Biochemist: The target is the antibiotic biosynthesis monooxygenase from Microbacterium sp. JB110.

Target sequence: MLAITTRRPSSLAGCATRRDAAMADHGTAGVLTAVVTMTVKPDREEDYLAFVTGVMETVHREEPDVLLYVMHRHPQLPHTFVWVERYASRAALEAHSGSVHMAAAFQELPQFLTAPPEILELEQSLPA

Starting minibinder: MSLEEMVRVLRRLVAGFLDHPEFLYFFTKYPIEWIERRARREGNREILEALRRLRRRLEQDVPPDPREIMEALREVEEAVRRAR

A model of the two together, with the target as the first chain:
Amino acid sequence: MLAITTRRPSSLAGCATRRDAAMADHGTAGVLTAVVTMTVKPDREEDYLAFVTGVMETVHREEPDVLLYVMHRHPQLPHTFVWVERYASRAALEAHSGSVHMAAAFQELPQFLTAPPEILELEQSLPA
Amino acid sequence: MSLEEMVRVLRRLVAGFLDHPEFLYFFTKYPIEWIERRARREGNREILEALRRLRRRLEQDVPPDPREIMEALREVEEAVRRAR
């Protein structure tokens, strides 16, 4: 079954168009959170964990505007992992997603997965 | 990131998933949104129309047909080149 993603319209009070880029300067107002669920082939789990550990280390080392990039094992579903990712801004998310190291990682992921990942993107709605 | 760079990311992802077309929608979602957002800000209807055709192929076929996706991608790339 195709993974379902939830679309989040901008809901800023006032002017949304020109202020999306400027929201990155307002403490946590521009922070984006992504929750990504991956279901891993049972016989590939060890290889998956080794692979994504390297990806996580690279992100932590090279991307200071990625505020959080952490994998969790799902407490109930077997072979299921949930990533919680926080980006300082939409520009940080774009830089992450468009980086050479993530492009390489994305190409390797299907070998480990039973289905496409599911993603839920969240915007922080309260300024700091 | 420039429109050209965004389109290069999109091409790399599409090309990398030709053998796994069921993953195309997930991995191309954000690059498509980046290009769409930029084209809307700049009022570039040709890019928006090309993206609409690409999105239709990704969303309506299960799994998407890689050849049709590559053709639609070429239209996006050409529209971006003309926007320079």

Structural biologist: Every structure and binding outcome here is predicted, and none is measured.

Biochemist: What does H20M+E22D do in the first round?

Structural biologist: The pair is disfavored by the calculation, so the parent sequence, our best design so far, stays unchanged. The binder's loop residue H20 rests on target P110, while E22 in helix 2 grazes target P116. With both substituted, the binder cannot be placed reliably, so contacts cannot tell us which change is responsible.

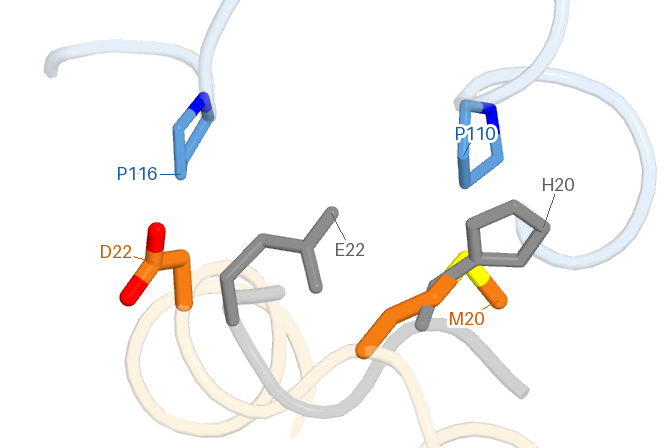
H20M+E22D near target P110 and P116, with old side chains gray, new ones orange and target residues blue. Here and below, any dashes link polar atoms that lie close in one sampled model; the text follows the consensus of the predictions, so the two can differ.

Biochemist: How about F27Q+W34G, both in helix 2?

Structural biologist: The calculation has no real preference, and the parent sequence stays. Binder Q27 keeps target F106 but loses L109. W34 lies against target E94, S97 and G98, whereas glycine only brushes E94. Meanwhile, binder F26 picks up target F106. The substitutions could each be harmless, or their effects could cancel.

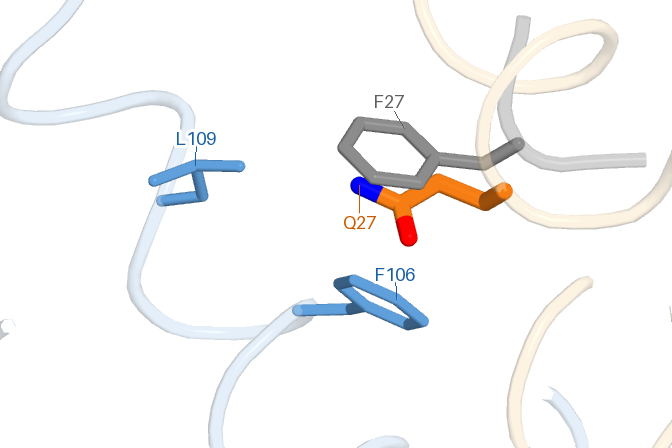
F27Q with target F106 and L109.

Biochemist: And Y25F, in the same helix?

Structural biologist: It comes out about even and is not kept. Neither ring has a lasting contact with the target, which may be why the hydroxyl matters little, although binder H20 does lose target P110.

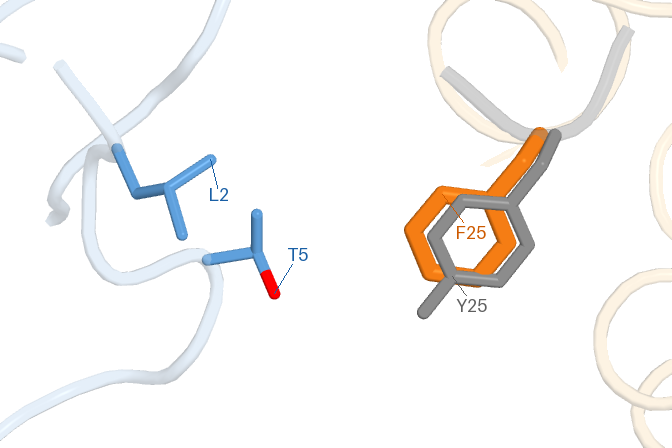
Y25F with target L2 and T5.

Biochemist: What happens with R67E, in helix 4?

Structural biologist: It is favored by the calculation and enters the parent sequence. Neither side chain steadily touches the target, but the binder shifts: its L13 gains target A103, and its W34 leaves target S97 and G98. The charge reversal may act indirectly, since the contacts offer no clear explanation.

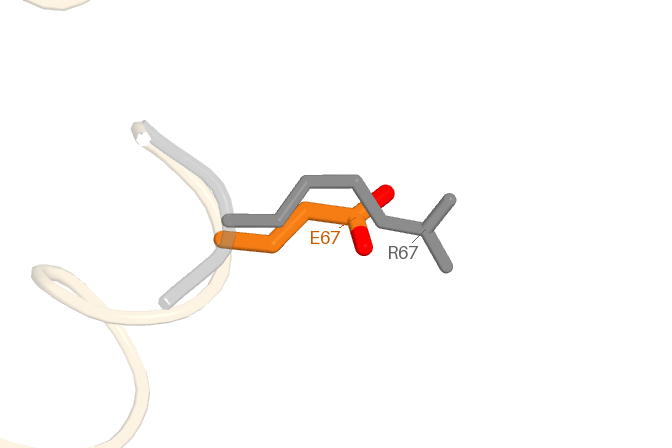
R67E, with no target residue close enough to draw.

Biochemist: How does Y30L fare?

Structural biologist: The calculation disfavors it, so tyrosine stays. From helix 2, Y30 lies against target L93, S97, I119 and E121, and hydrogen-bonds to E121. Leucine, shorter and without a hydroxyl, only skims S97, and the binder moves. Either the lost packing or the lost bond could account for the result.

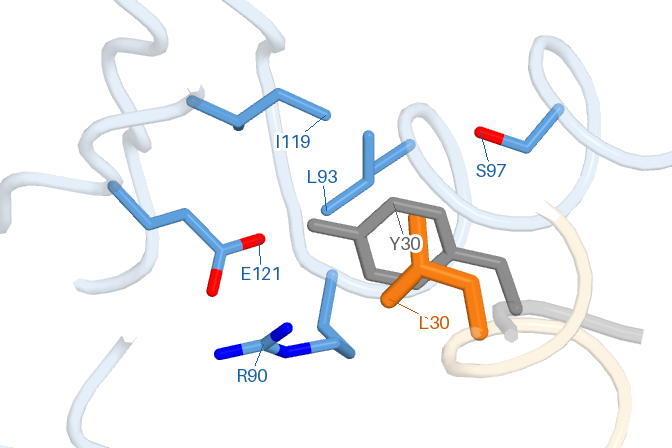
Y30L among target R90, L93, S97, I119 and E121.

Biochemist: What comes of H20Y+W34G?

Structural biologist: This pair is strongly favored by the calculation, and both join the parent sequence. Binder Y20 rests on target P110 as histidine does, while G34 gives up most of tryptophan's contact with target E94. Binder P31 gains target G98, and binder E33 gains target E94. Tyrosine may cover proline better, and removing the bulky tryptophan may let helix 2 settle, but neither substitution is tested alone.

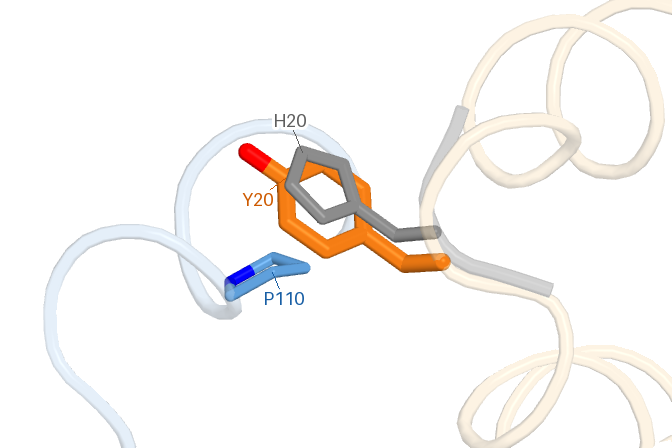
H20Y beside target P110.

Biochemist: What about P31A, in helix 2?

Structural biologist: That is disfavored by the calculation and dropped. The proline ring fits against target S97 and G98, which alanine hardly reaches. Glycine leaves the target backbone exposed, and a compact ring plausibly suits that surface.

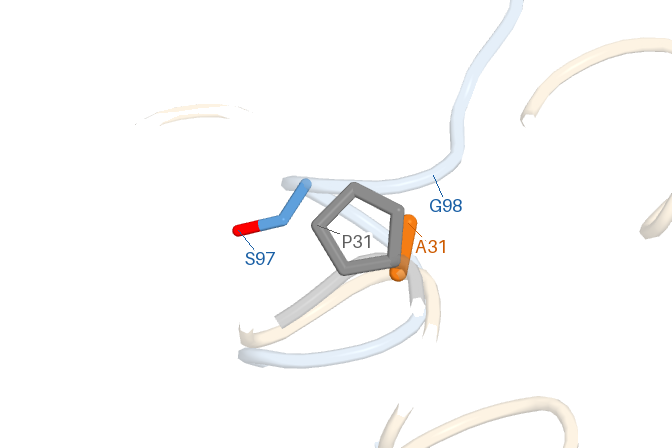
P31A with target S97 and G98.

Biochemist: Moving to helix 1, what does L13A do?

Structural biologist: The calculation strongly disfavors it, and leucine stays. L13 nestles against target A103 and F106, whereas alanine makes no stable contact. The binder shifts, its F27 losing target P117 and its P31 losing target S97 and G98. This suggests that leucine's hydrophobic bulk helps position both helices.

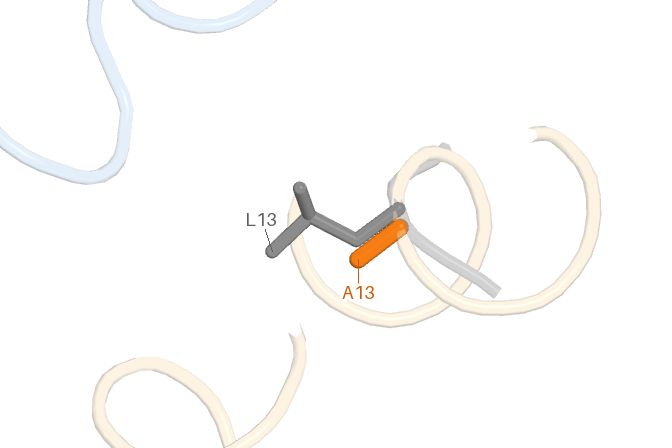
L13A, with the old binder laid onto the new pose and no target residue near enough to draw.

Biochemist: And R12K+L13K?

Structural biologist: They are strongly disfavored by the calculation, and neither is kept. Binder R12 touches target A104 and hydrogen-bonds to Q107, while K12 holds on to nothing. Binder K13 trades the hydrophobic patch for a hydrogen bond to the backbone of target S97. The binder repositions, bringing its E33 near the like charge of target E121. Losing leucine is a plausible cause given L13A, though R12K may contribute.

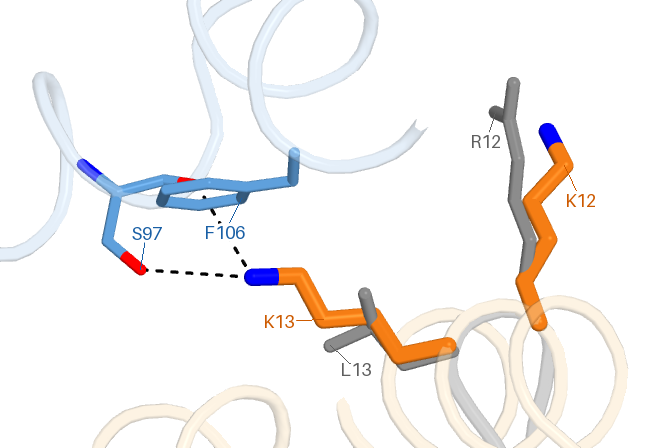
R12K+L13K near target S97 and F106, with the old binder laid onto the new pose.

Biochemist: What is the call on Y30F?

Structural biologist: It is strongly disfavored by the calculation, so the parent sequence stands. Phenylalanine still meets target L93, S97, I119 and E121, but cannot hydrogen-bond to E121. A new salt bridge from binder K29 to that glutamate does not compensate. Together with Y30L, this points to the tyrosine hydroxyl as important.

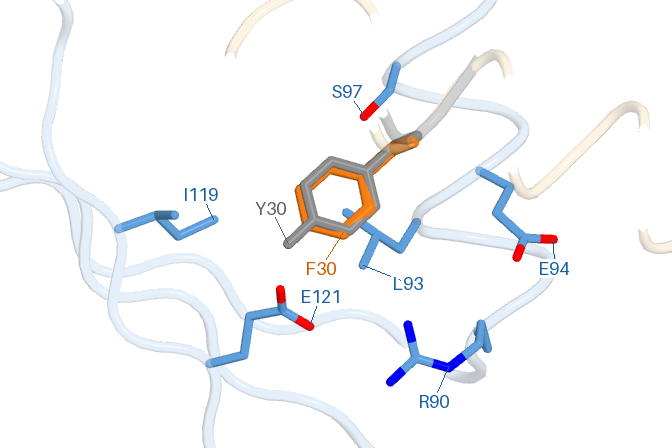
Y30F among target R90, L93, E94, S97, I119 and E121.

Biochemist: How does the round with F23M+K29R go?

Structural biologist: The calculation heavily disfavors this helix 2 pair, and it is discarded. Binder F23 spreads across target P110, L113, A115, P116 and P117; methionine loses L113 and P117. Binder R29 forms a salt bridge with target E121, which lysine only grazes. A flexible chain may replace the broad ring poorly, but the two effects are not separated.

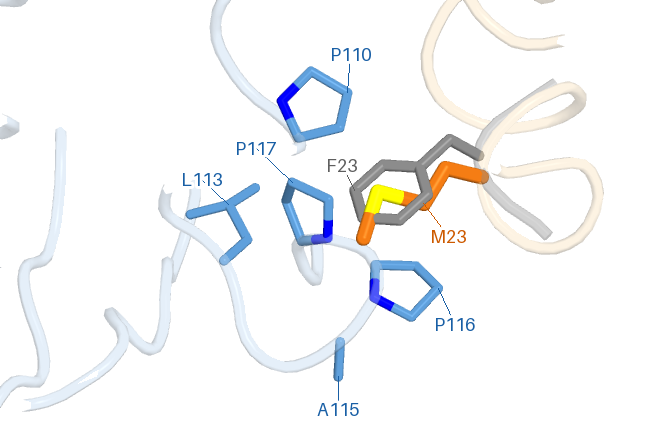
F23M with target P110, L113, A115, P116 and P117.

Biochemist: What about F26W+Y30F?

Structural biologist: That combination is also strongly disfavored by the calculation and left behind. In helix 2, F26 sits against target P117 and I119, yet the larger tryptophan scarcely touches them. Binder F30 loses both target I119 and the hydrogen bond to E121. Since Y30F alone is already very costly, tryptophan's share is uncertain.

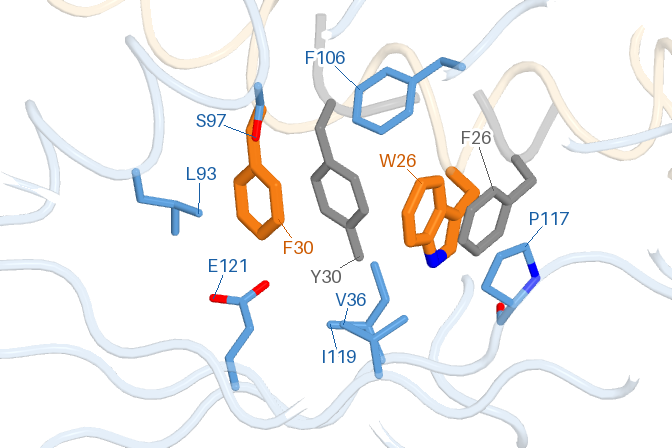
F26W+Y30F among target residues including L93, S97, P117, I119 and E121.

Biochemist: What does R12E change?

Structural biologist: It is neither favored nor disfavored by the calculation, and arginine stays. Glutamate keeps the backbone hydrogen bond to target Q107, but loses the other bond to Q107 and the contact with target A104. The arginine side chain therefore seems dispensable.

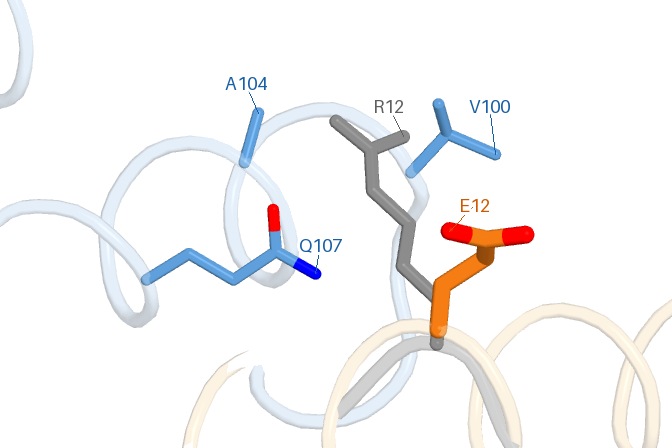
R12E with target V100, A104 and Q107.

Biochemist: How does F27I come out?

Structural biologist: Strongly disfavored by the calculation, so it is not adopted. Binder F27 reaches target F106, L109 and P117, while isoleucine keeps only F106. Among other changes, binder L13 loses target F106 and binder P31 loses target G98. Hydrophobicity alone appears insufficient without the ring's reach.

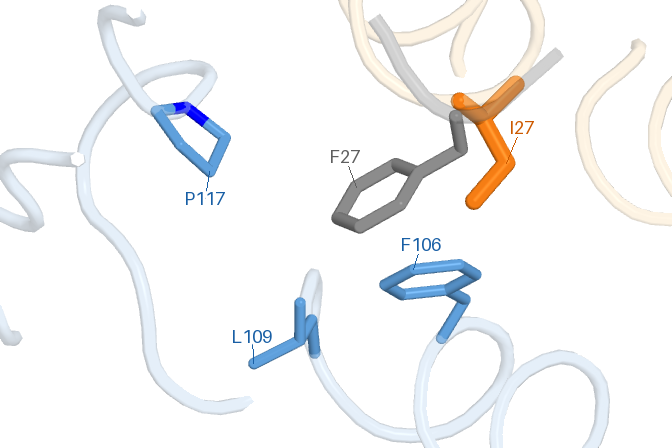
F27I with target F106, L109 and P117.

Biochemist: And F17L, in helix 1?

Structural biologist: The calculation favors it, and it joins the parent sequence. F17 contacts target F106, Q107 and P110, and leucine retains just P110. Binder Y20 gains target Q111 and binder F27 gains P110, while binder V9 loses target G98 and binder R12 loses its backbone bond to Q107. The smaller side chain may let neighboring rings close around P110.

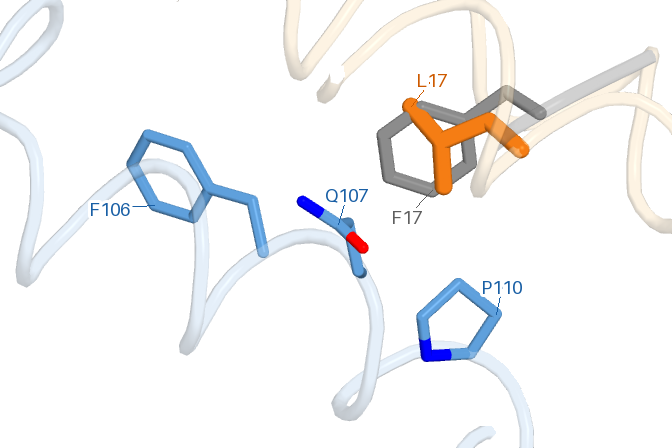
F17L with target F106, Q107 and P110.

Biochemist: What does P31A do in this parent sequence?

Structural biologist: Here it is strongly disfavored by the calculation, and proline remains. Alanine has no lasting hold on target S97 or G98, and the binder shifts. Its Y20 leaves target Q111, its F27 leaves target P110, and its Y30 stops packing against target E121. Proline seems to help seat the wider interface.

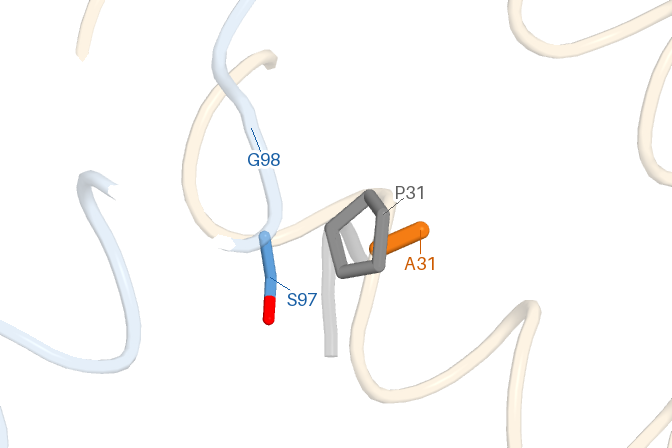
P31A beside target S97 and G98.

Biochemist: How about F27L?

Structural biologist: Leucine is disfavored by the calculation and not kept. It holds target F106 but gives up L109, P110 and P117, again suggesting that reach matters. Glutamine also keeps only F106, but its even outcome comes alongside W34G, which may mask a cost.

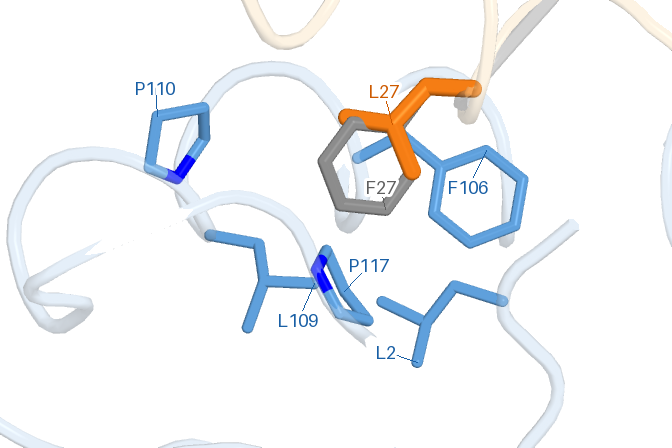
F27L with target L2, F106, L109, P110 and P117.

Biochemist: What happens with P31R?

Structural biologist: The calculation disfavors it by a wide margin, so proline stays. Arginine touches target G98 and hydrogen-bonds to the backbone of S97, G98 and S99, while binder E33 loses target E94. The added bonds do not explain the drop. As with alanine, the loss of proline's shape or rigidity may matter more.

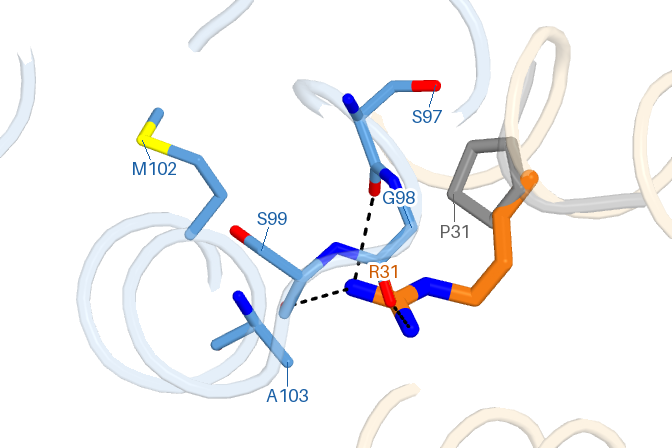
P31R with target S97, G98, S99, M102 and A103.

Biochemist: Which design is best overall?

Structural biologist: The one carrying F17L+H20Y+W34G+R67E. It is strongly favored over the start, and its interface is predicted with confidence.

Final sequence: MSLEEMVRVLRRLVAGLLDYPEFLYFFTKYPIEGIERRARREGNREILEALRRLRRRLEQDVPPDPEEIMEALREVEEAVRRAR

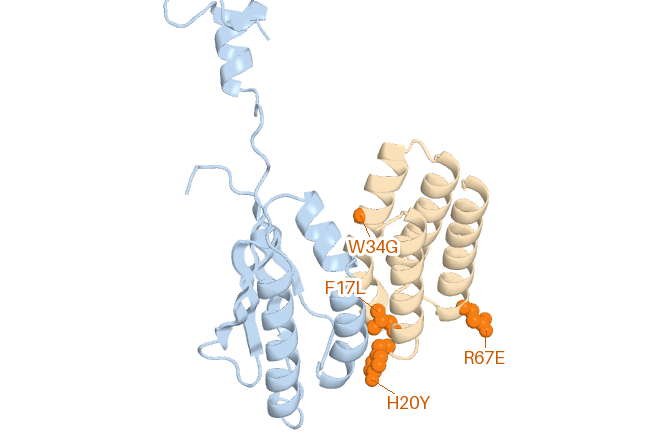
The final complex, with the target pale blue, the binder pale orange and side chains that differ from the start as orange spheres.

Biochemist: So what does this target want from a binder?

Structural biologist: The predictions favor broad hydrophobic coverage with a well-placed hydrogen bond. That means leucine at binder position 13 against target A103 and F106, phenylalanine at 27 spanning target F106, L109, P110 and P117, tyrosine at 30 bonding to target E121, and proline at 31 against target S97 and G98. Binder F23 and F26 cover the target's proline-rich stretch through I119, although their support comes from paired substitutions.

Around that core, the predictions favor leucine at binder position 17 beside target P110, tyrosine at 20 together with glycine at 34, and, for unclear reasons, glutamate at 67. They disfavor shrinking or charging position 13, aliphatic replacements at 27, removing the hydroxyl at 30, and alanine or arginine at 31. Where new salt bridges or hydrogen bonds accompany such losses, they do not restore predicted binding.